The target was the nitrogen fixation protein NifZ: MHELLDDPMAGEPEGPLLRCYPALQKGDVVFAATTLVNDGSIPGVEQNQILAEPGTMGMLVNAGHLEEDPAQELLLVGFHLPDGQLVMVTCLPDEISPDAPETALAGS

The starting binder was a nanobody, numbered sequentially along its chain: QLQLVESGGGLVQAGGSMRLSCAASGTIRKLEVGWHRQAPGKQRELVAKIFLSGATFDDSVKGRFTISRDNTKNTVYLQMNSLKVEDTAVYYCAAHAGLFYPPTYWGQGTQVTVSS

Computed backbone of the complex, before any changes:
């Protein structure tokens, strides 16, 4: 007998917060997978200033998808700049990873 | 800070076409960019917006206007066809970081006048 198991979409009808990363929830630690820069949309930060580099730790603040294209998901991720300023960055799924480059930190 | 510059406005006869351009000073790939318009004595209203794979249009322009972008030129276009006198307004480009994040950045506006 086949059952609908281990499918990321097998939960509630609405499914997980993010289909691209079904285990993630708001408040979870995430990591930049690419260099993130200010495209000019973040006030108080210079345009093109680096906000995060691959491996930089951030926190998932929120997530959503386009109404017109629900397969297009977006993440709102908080990163601390070196001066301690918190910035909220809109990220695409391929710009974020749920896993640290070093898994030993995840066991702590 | 992000800067937006509109161009392409002018005078056009009813039934005609016009293309507006919005050039951004920064990358627009992750920005929601839209066109708003304001006729004299009226509130500014959304005309169309584009964000990633999606676009949205006001009902009054559906089927007549299209919106597109060129990420390599950081430019968004509004193609306006079958223009009507009631389309006369100042058209403004606006951008923000999509679903979650803060302030709208506005261009200076470009006048579109549709004569009968």
């Amino acid at each position: 007998m086949h059952e609908l198991l281990d499918d990321p979409m097998a939960g509630e009808p609405e499914g997980p917060l993010l289909r691209c990363y079904p285990a993630l929830q708001k408040g979870d630690v995430v990591f930049a997978a690419t260099t993130l820069v200010n495209d000019g949309s973040i006030p108080g930060v210079e345009q093109n200033q680096i906000l995060a580099e691959p491996g930089t730790m951030g926190m998932l603040v929120n997530a959503g998808h386009l109404e017109e294209d629900p397969a297009q998901e977006l993440l709102l991720v908080g990163f601390h700049l070196p001066d301690g300023q918190l910035v909220m960055v809109t990220c695409l799924p391929d710009e974020i990873s749920p896993d640290a480059p070093e898994t030993a930190l995840a066991g702590s | 800070q992000l800067q937006l510059v509109e161009s392409g406005g002018g005078l056009v006869q009813a039934g005609g076409s016009m293309r507006l351009s919005c050039a951004a000073s920064g990358t627009i790939r992750k920005l929601e960019v839209g066109w708003h318009r304001q006729a004299p004595g009226k509130q500014r209203e959304l005309v169309a917006k584009i964000f990633l794979s999606g676009a949205t249009f006001d009902d009054s322009v559906k089927g007549r206007f299209t919106i597109s972008r060129d990420n390599t030129k950081n430019t968004v276009y509004l193609q306006m066809n079958s223009l009507k006198v009631e389309d006369t307004a100042v058209y403004y480009c606006a951008a923000h970081a999509g679903l979650f994040y803060p302030p709208t950045y506005w261009g200076q506006g470009t006048q579109v006048t549709v004569s009968s």

All structures, and all verdicts on whether a mutation strengthened or weakened binding, came from computation rather than measurement.

## Variant 1: K30N

K30N, in CDR1, was predicted to impair binding. In the starting design, Lys30 formed a salt bridge with the target's Glu95, lay against Leu92 and hydrogen-bonded to the backbone of Thr90. The variant had no reliable pose, but asparagine, being shorter and uncharged, probably could not do the same work. The starting design remained the incumbent, the best design so far.

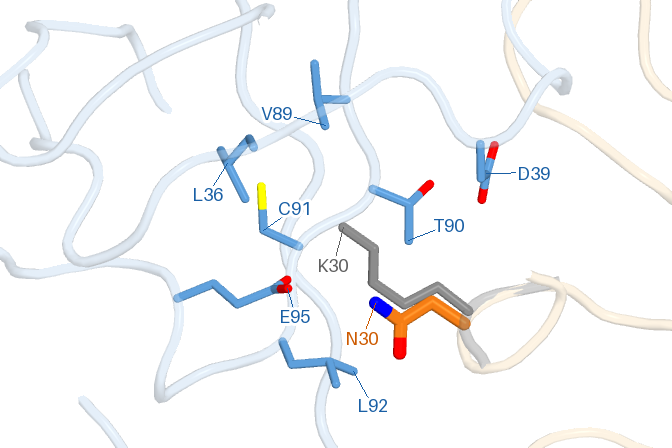
K30N laid onto the earlier pose near target Thr90, Leu92 and Glu95, with the old side chain gray, the new one orange and target residues blue. The close-ups each come from a single predicted structure, whose polar contacts are dashed; the discussion ignores those that don't recur across predictions.

## Variant 2: F51H

The modelled interaction got weaker with F51H in CDR2, and the mutation was dropped. Phe51 had rested against the target's Leu66 and Leu74. The histidine variant could not be placed with confidence; a smaller, more polar ring was plausibly a poorer partner for these leucines.

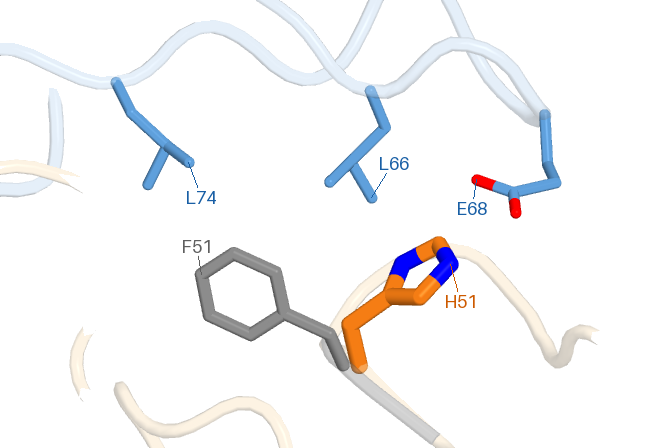
F51H laid onto the earlier pose, with target Leu66, Glu68 and Leu74.

## Variant 3: S53T and F100G

Together, S53T in CDR2 and F100G in CDR3 were expected to enhance affinity greatly, and this variant became the incumbent. Thr53 kept the hydrogen bond that serine had made to the target's Asp69. Phe100 had contacted the target's Asn62, Ala63 and Leu76, whereas Gly100 made no lasting contact, and the binder's neighboring Leu99 now reached Leu76.

Glycine allows backbone shapes that other residues resist, so it may have let the loop settle with Leu99 against the target. Neither mutation was tested alone, however, so the gain belonged to the pair.

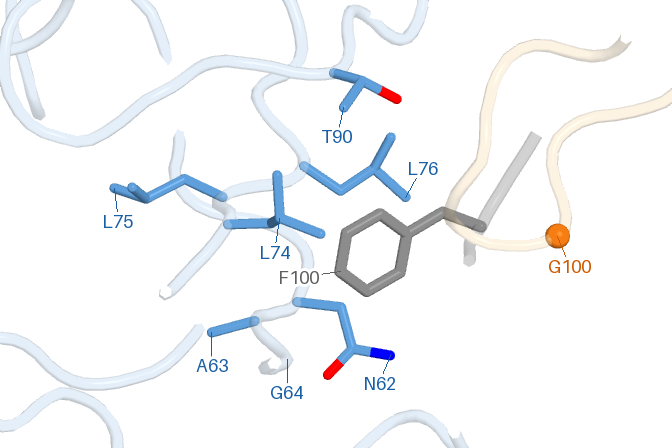
F100G, with target residues including Asn62, Ala63 and Leu76.

## Variant 4: K30Y and Y101L

Combining K30Y in CDR1 with Y101L in CDR3 was computed to be unfavorable, so the incumbent stayed. The binder took a different pose, in which Tyr30 met the target's Leu74 and Thr90 and made a backbone hydrogen bond to Thr90, but the lysine's salt bridge to Glu95 was gone. Tyr101 had lain against the target's Ile42 and Met88, while Leu101 only grazed Leu86. Either loss could have contributed.

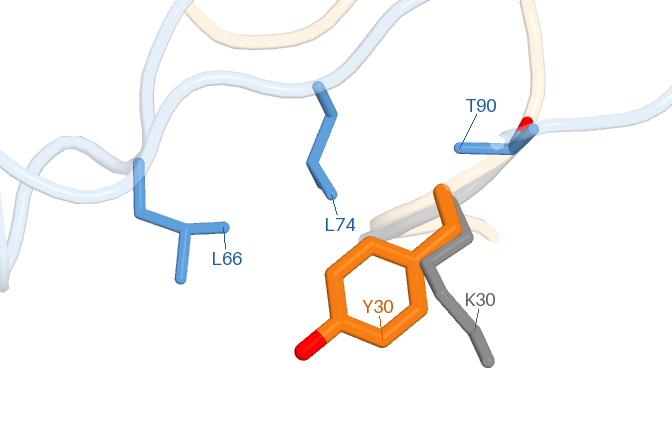
K30Y, with the old binder laid onto the new pose beside target Leu66, Leu74 and Thr90.

## Variant 5: F51N

F51N was predicted to impair binding severely and was rejected. The incumbent's Phe51 touched the target's His2, Leu66 and Leu74, and no dependable pose emerged with asparagine. Taken with F51H, this suggested that the patch favored a large nonpolar side chain.

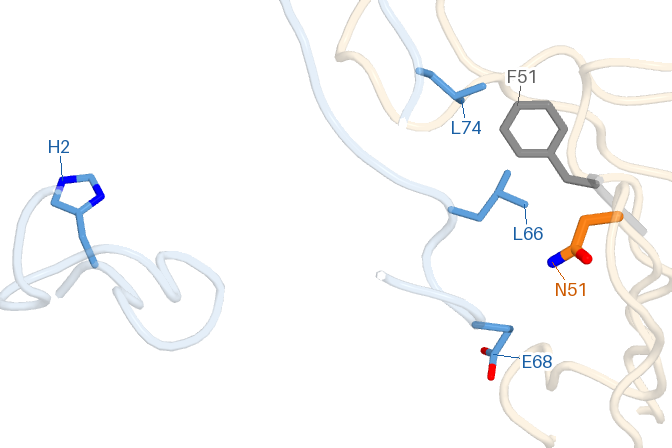
F51N beside target His2, Leu66, Glu68 and Leu74.

## Variant 6: G100D and P103T

The CDR3 pair G100D and P103T was expected to reduce affinity, and neither was kept. Asp100 gained a contact with the target's Met88, but Thr103 lost the one that proline had made with the target's Pro43. Setting a charge against a nonpolar methionine may have been costly, as may giving up Pro43; the effects could not be separated.

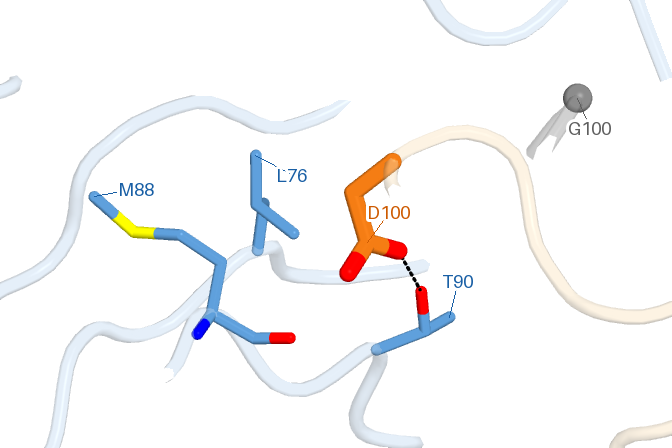
G100D, with the old binder laid onto the new pose near target Leu76, Met88 and Thr90.

## Variant 7: R29S

With R29S in CDR1, the modelled interaction became much weaker, leaving the incumbent in place. Arg29 had formed a salt bridge with Glu95, in a helix of the target. The variant's pose was uncertain, but a short, neutral serine could not have supplied that charge pair.

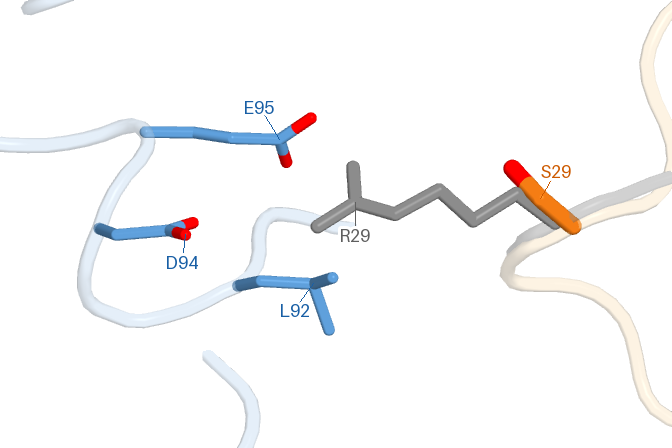
R29S laid onto the earlier pose, with target Leu92, Asp94 and Glu95.

## Variant 8: L99I

L99I, in CDR3, was expected to hurt badly and was discarded. Leu99 had nestled among the target's Leu4 and the strand residues Leu74, Leu75, Leu76 and Thr90. Isoleucine gave no trustworthy pose. It matches leucine in size and is similarly nonpolar, but branches closer to the backbone, so shape was the likely problem.

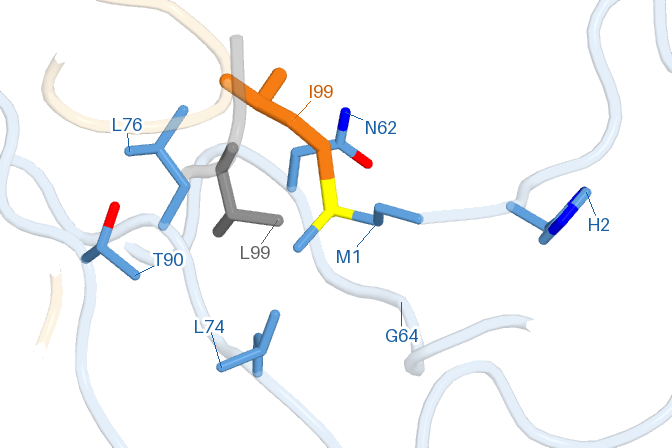
L99I, with target residues including Asn62, Leu74, Leu76 and Thr90.

## Variant 9: P103I

P103I, in CDR3, was predicted to improve binding and was carried into a new incumbent. Like proline, Ile103 leaned on Pro43 in a target loop. The binder's Tyr101 now also touched Pro43 and hydrogen-bonded to the backbone of the target's Met88, although Leu99 lost the target's Leu4. Isoleucine may have preserved the nonpolar contact while freeing the backbone enough to seat Tyr101 better.

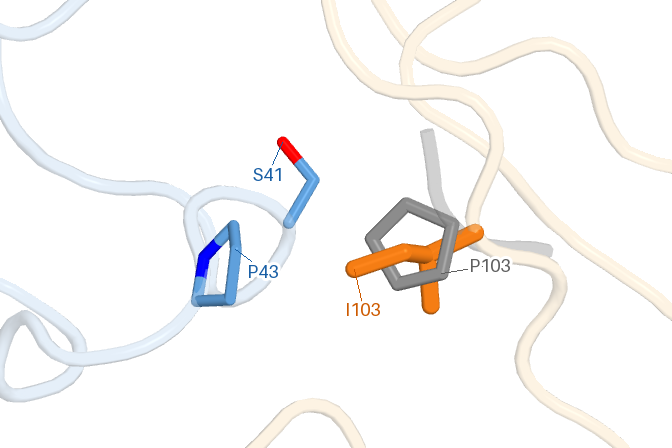
P103I next to target Ser41 and Pro43.

## Variant 10: R29S

Made on the incumbent carrying Ile103, R29S was again computed to be highly unfavorable. Ser29 held no persistent contact in place of the salt bridge to the target's Glu95, and the binder's Tyr101 lost touch with the target's Ile42. The same result in two backgrounds supported an important role for the charge pair, and Arg29 stayed.

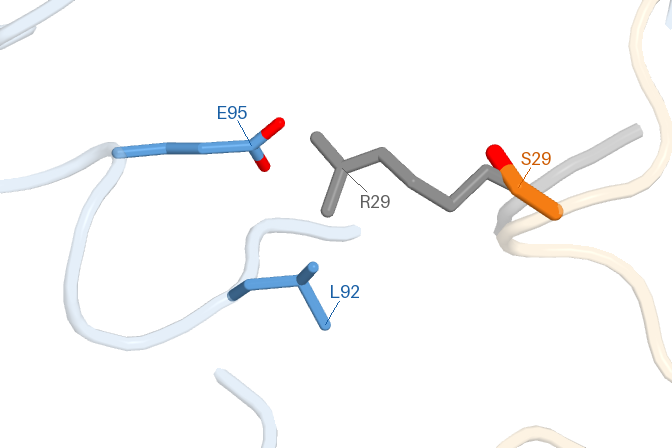
R29S near target Leu92 and Glu95.

## Variant 11: A97M

A97M, in CDR3, was expected to reduce affinity sharply and was not adopted. Ala97 had made a backbone hydrogen bond to the target's Thr90. Met97 lost it and lay against the target's Ser41, while the binder's Thr27 picked up the target's Asp39. The longer side chain may have displaced the loop, at a cost the new contacts did not repay.

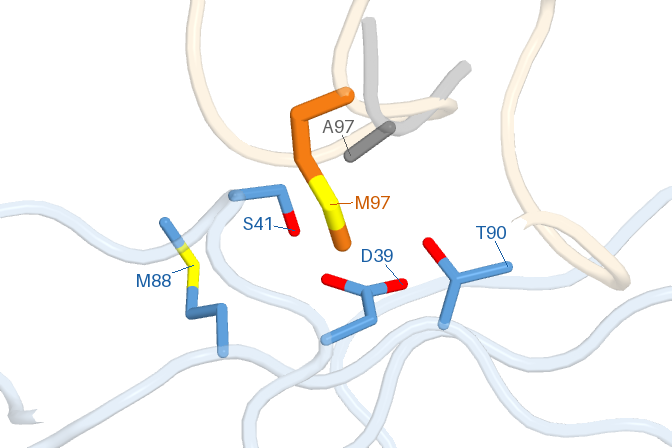
A97M among target Asp39, Ser41, Met88 and Thr90.

## Variant 12: A97R

A97R weakened the modelled interaction, so alanine was retained. Arg97 hydrogen-bonded to the target's Ser41 and pressed against Ser41 and Ile42, but it too lacked the backbone bond to Thr90. Since a charged and a nonpolar long side chain both fared worse than alanine, bulk seemed the shared difficulty.

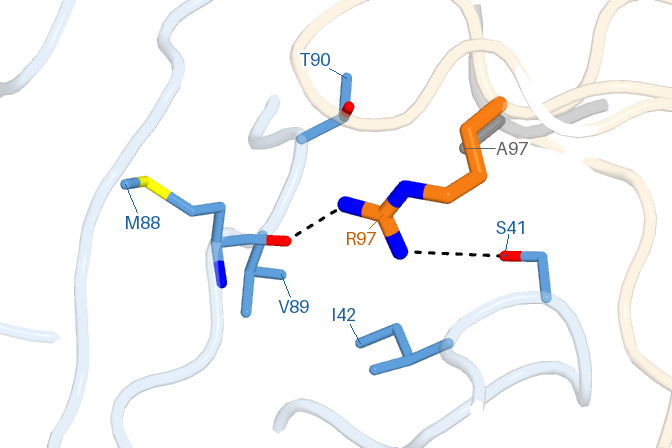
A97R, with target residues including Ser41, Ile42 and Thr90.

## Variant 13: G98L

The CDR3 mutation G98L was computed to be favorable, and the variant took over as incumbent. Gly98 had made no stable contact, whereas Leu98 reached the target's Leu74 and formed a backbone hydrogen bond to Thr90. Elsewhere, the binder's Thr27 gained the target's Asp39, and Thr53 lost its hydrogen bond to the target's Asp69. Covering more of the nonpolar strand surface while anchoring the backbone probably outweighed that loss.

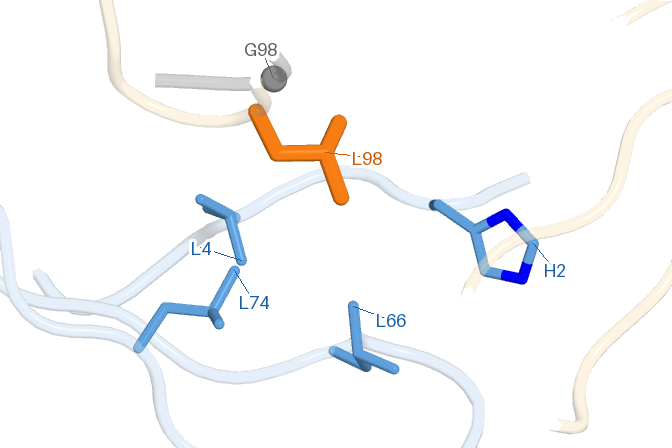
G98L with target His2, Leu4, Leu66 and Leu74.

## Variant 14: Y101I

Y101I was expected to hurt, and the incumbent stood. Tyr101 had spanned the target's Ile42, Pro43 and Met88 and hydrogen-bonded to the Met88 backbone. Ile101 kept only Pro43. Like leucine before it, isoleucine lacked the ring's reach and the hydroxyl group, which likely explained its reduced footprint.

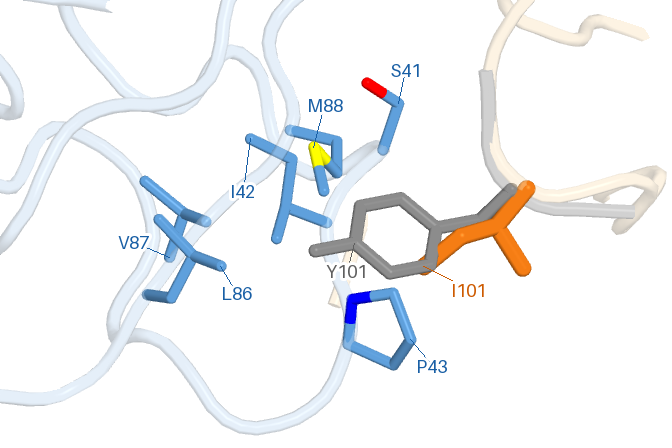
Y101I, with target residues including Ile42, Pro43 and Met88.

## Variant 15: L52I and A97M

Pairing L52I in CDR2 with A97M in CDR3 was predicted to impair binding greatly, and both were dropped. Leu52 had touched the target's Gln72 and Leu92, but Ile52 held only Gln72. Met97 rested on the target's Ser41, where this incumbent's Ala97 only brushed Ser41 and Thr90. A97M had already been very unfavorable alone in an earlier background, so the share due to L52I remained unknown.

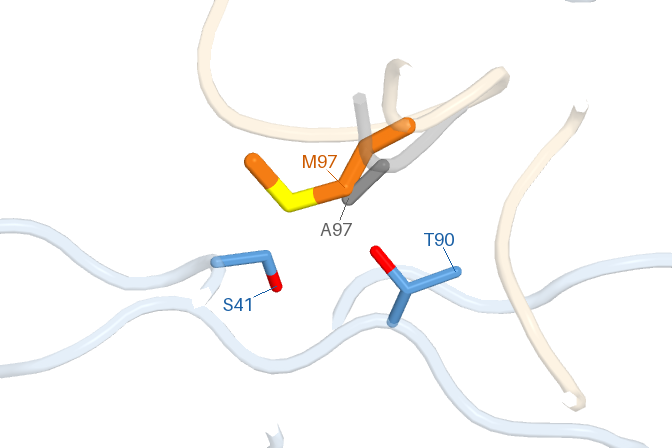
A97M beside target Ser41 and Thr90.

## Variant 16: E32L

E32L, in CDR1, made the modelled interaction far weaker and was not kept. Glu32 had no regular contact with the target, while Leu32 met the target's Leu66 and Glu68. The binder's Lys49, Thr56 and Leu98 gained contacts with the target's Glu68, Glu67 and Thr90, respectively. However, Leu98 lost both Leu74 and its backbone bond to Thr90, and the binder's Thr27 lost Asp39. Glu32 may therefore have helped indirectly, by holding the binding loops in position.

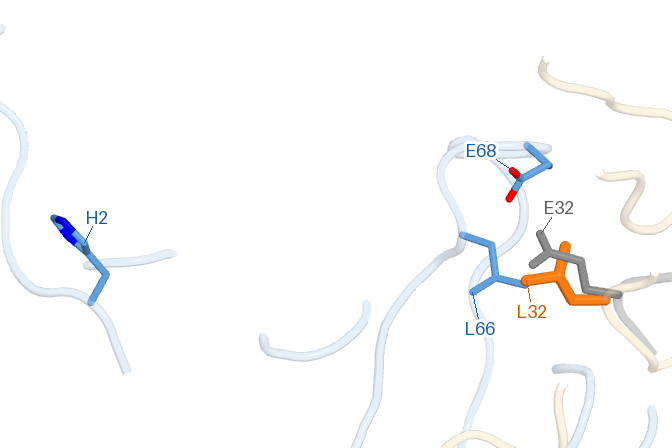
E32L with target His2, Leu66 and Glu68.

## The final design and what the predictions favored

The best design overall was variant 13, which carried S53T, G98L, F100G and P103I. Its interface was modelled with confidence, and it was predicted to bind far better than the start.

Its sequence was: QLQLVESGGGLVQAGGSMRLSCAASGTIRKLEVGWHRQAPGKQRELVAKIFLTGATFDDSVKGRFTISRDNTKNTVYLQMNSLKVEDTAVYYCAAHALLGYPITYWGQGTQVTVSS

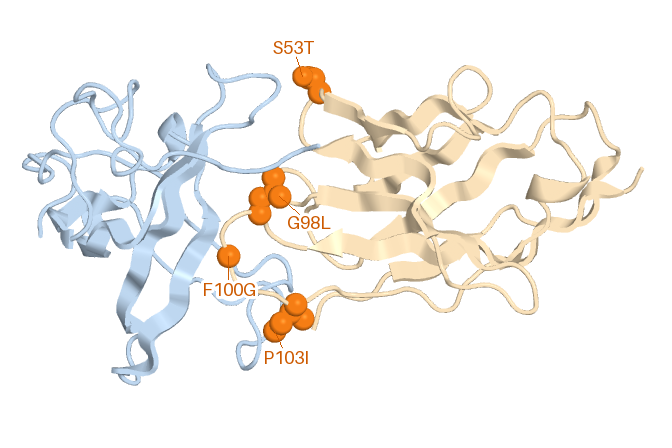
The whole final complex, with the target pale blue, the binder pale orange and side chains that differ from the start as orange spheres.

In CDR1, the predictions favored long, positively charged side chains, Arg29 and Lys30, facing the target's Glu95. On the target's leucine-rich strands they favored nonpolar partners: Phe51 against Leu66 and Leu74, Leu98 against Leu74, and Leu99 across Leu74 to Leu76. Nearby, the binder's Leu52 met the target's Gln72 and Leu92.

Around the target's Ile42, Pro43 and Met88, the preferred binder residues were an aromatic, hydrogen-bonding Tyr101 and a nonpolar Ile103. The binder's Leu2, Ser25, Thr27, Leu31 and Tyr105 also engaged the target loop between Asp39 and Gln47, but were never varied. A small residue suited binder position 97, and glycine appeared to suit 100, though it was introduced only alongside Thr53.

The predictions argued against removing the positive charge at binder position 29 or 30, making 51 polar, enlarging 97, using isoleucine at 99 or 101, and replacing Glu32 with leucine. Added contacts did not guarantee a stronger modelled interaction, particularly when they came at the expense of CDR3's backbone hydrogen bond to the target's Thr90.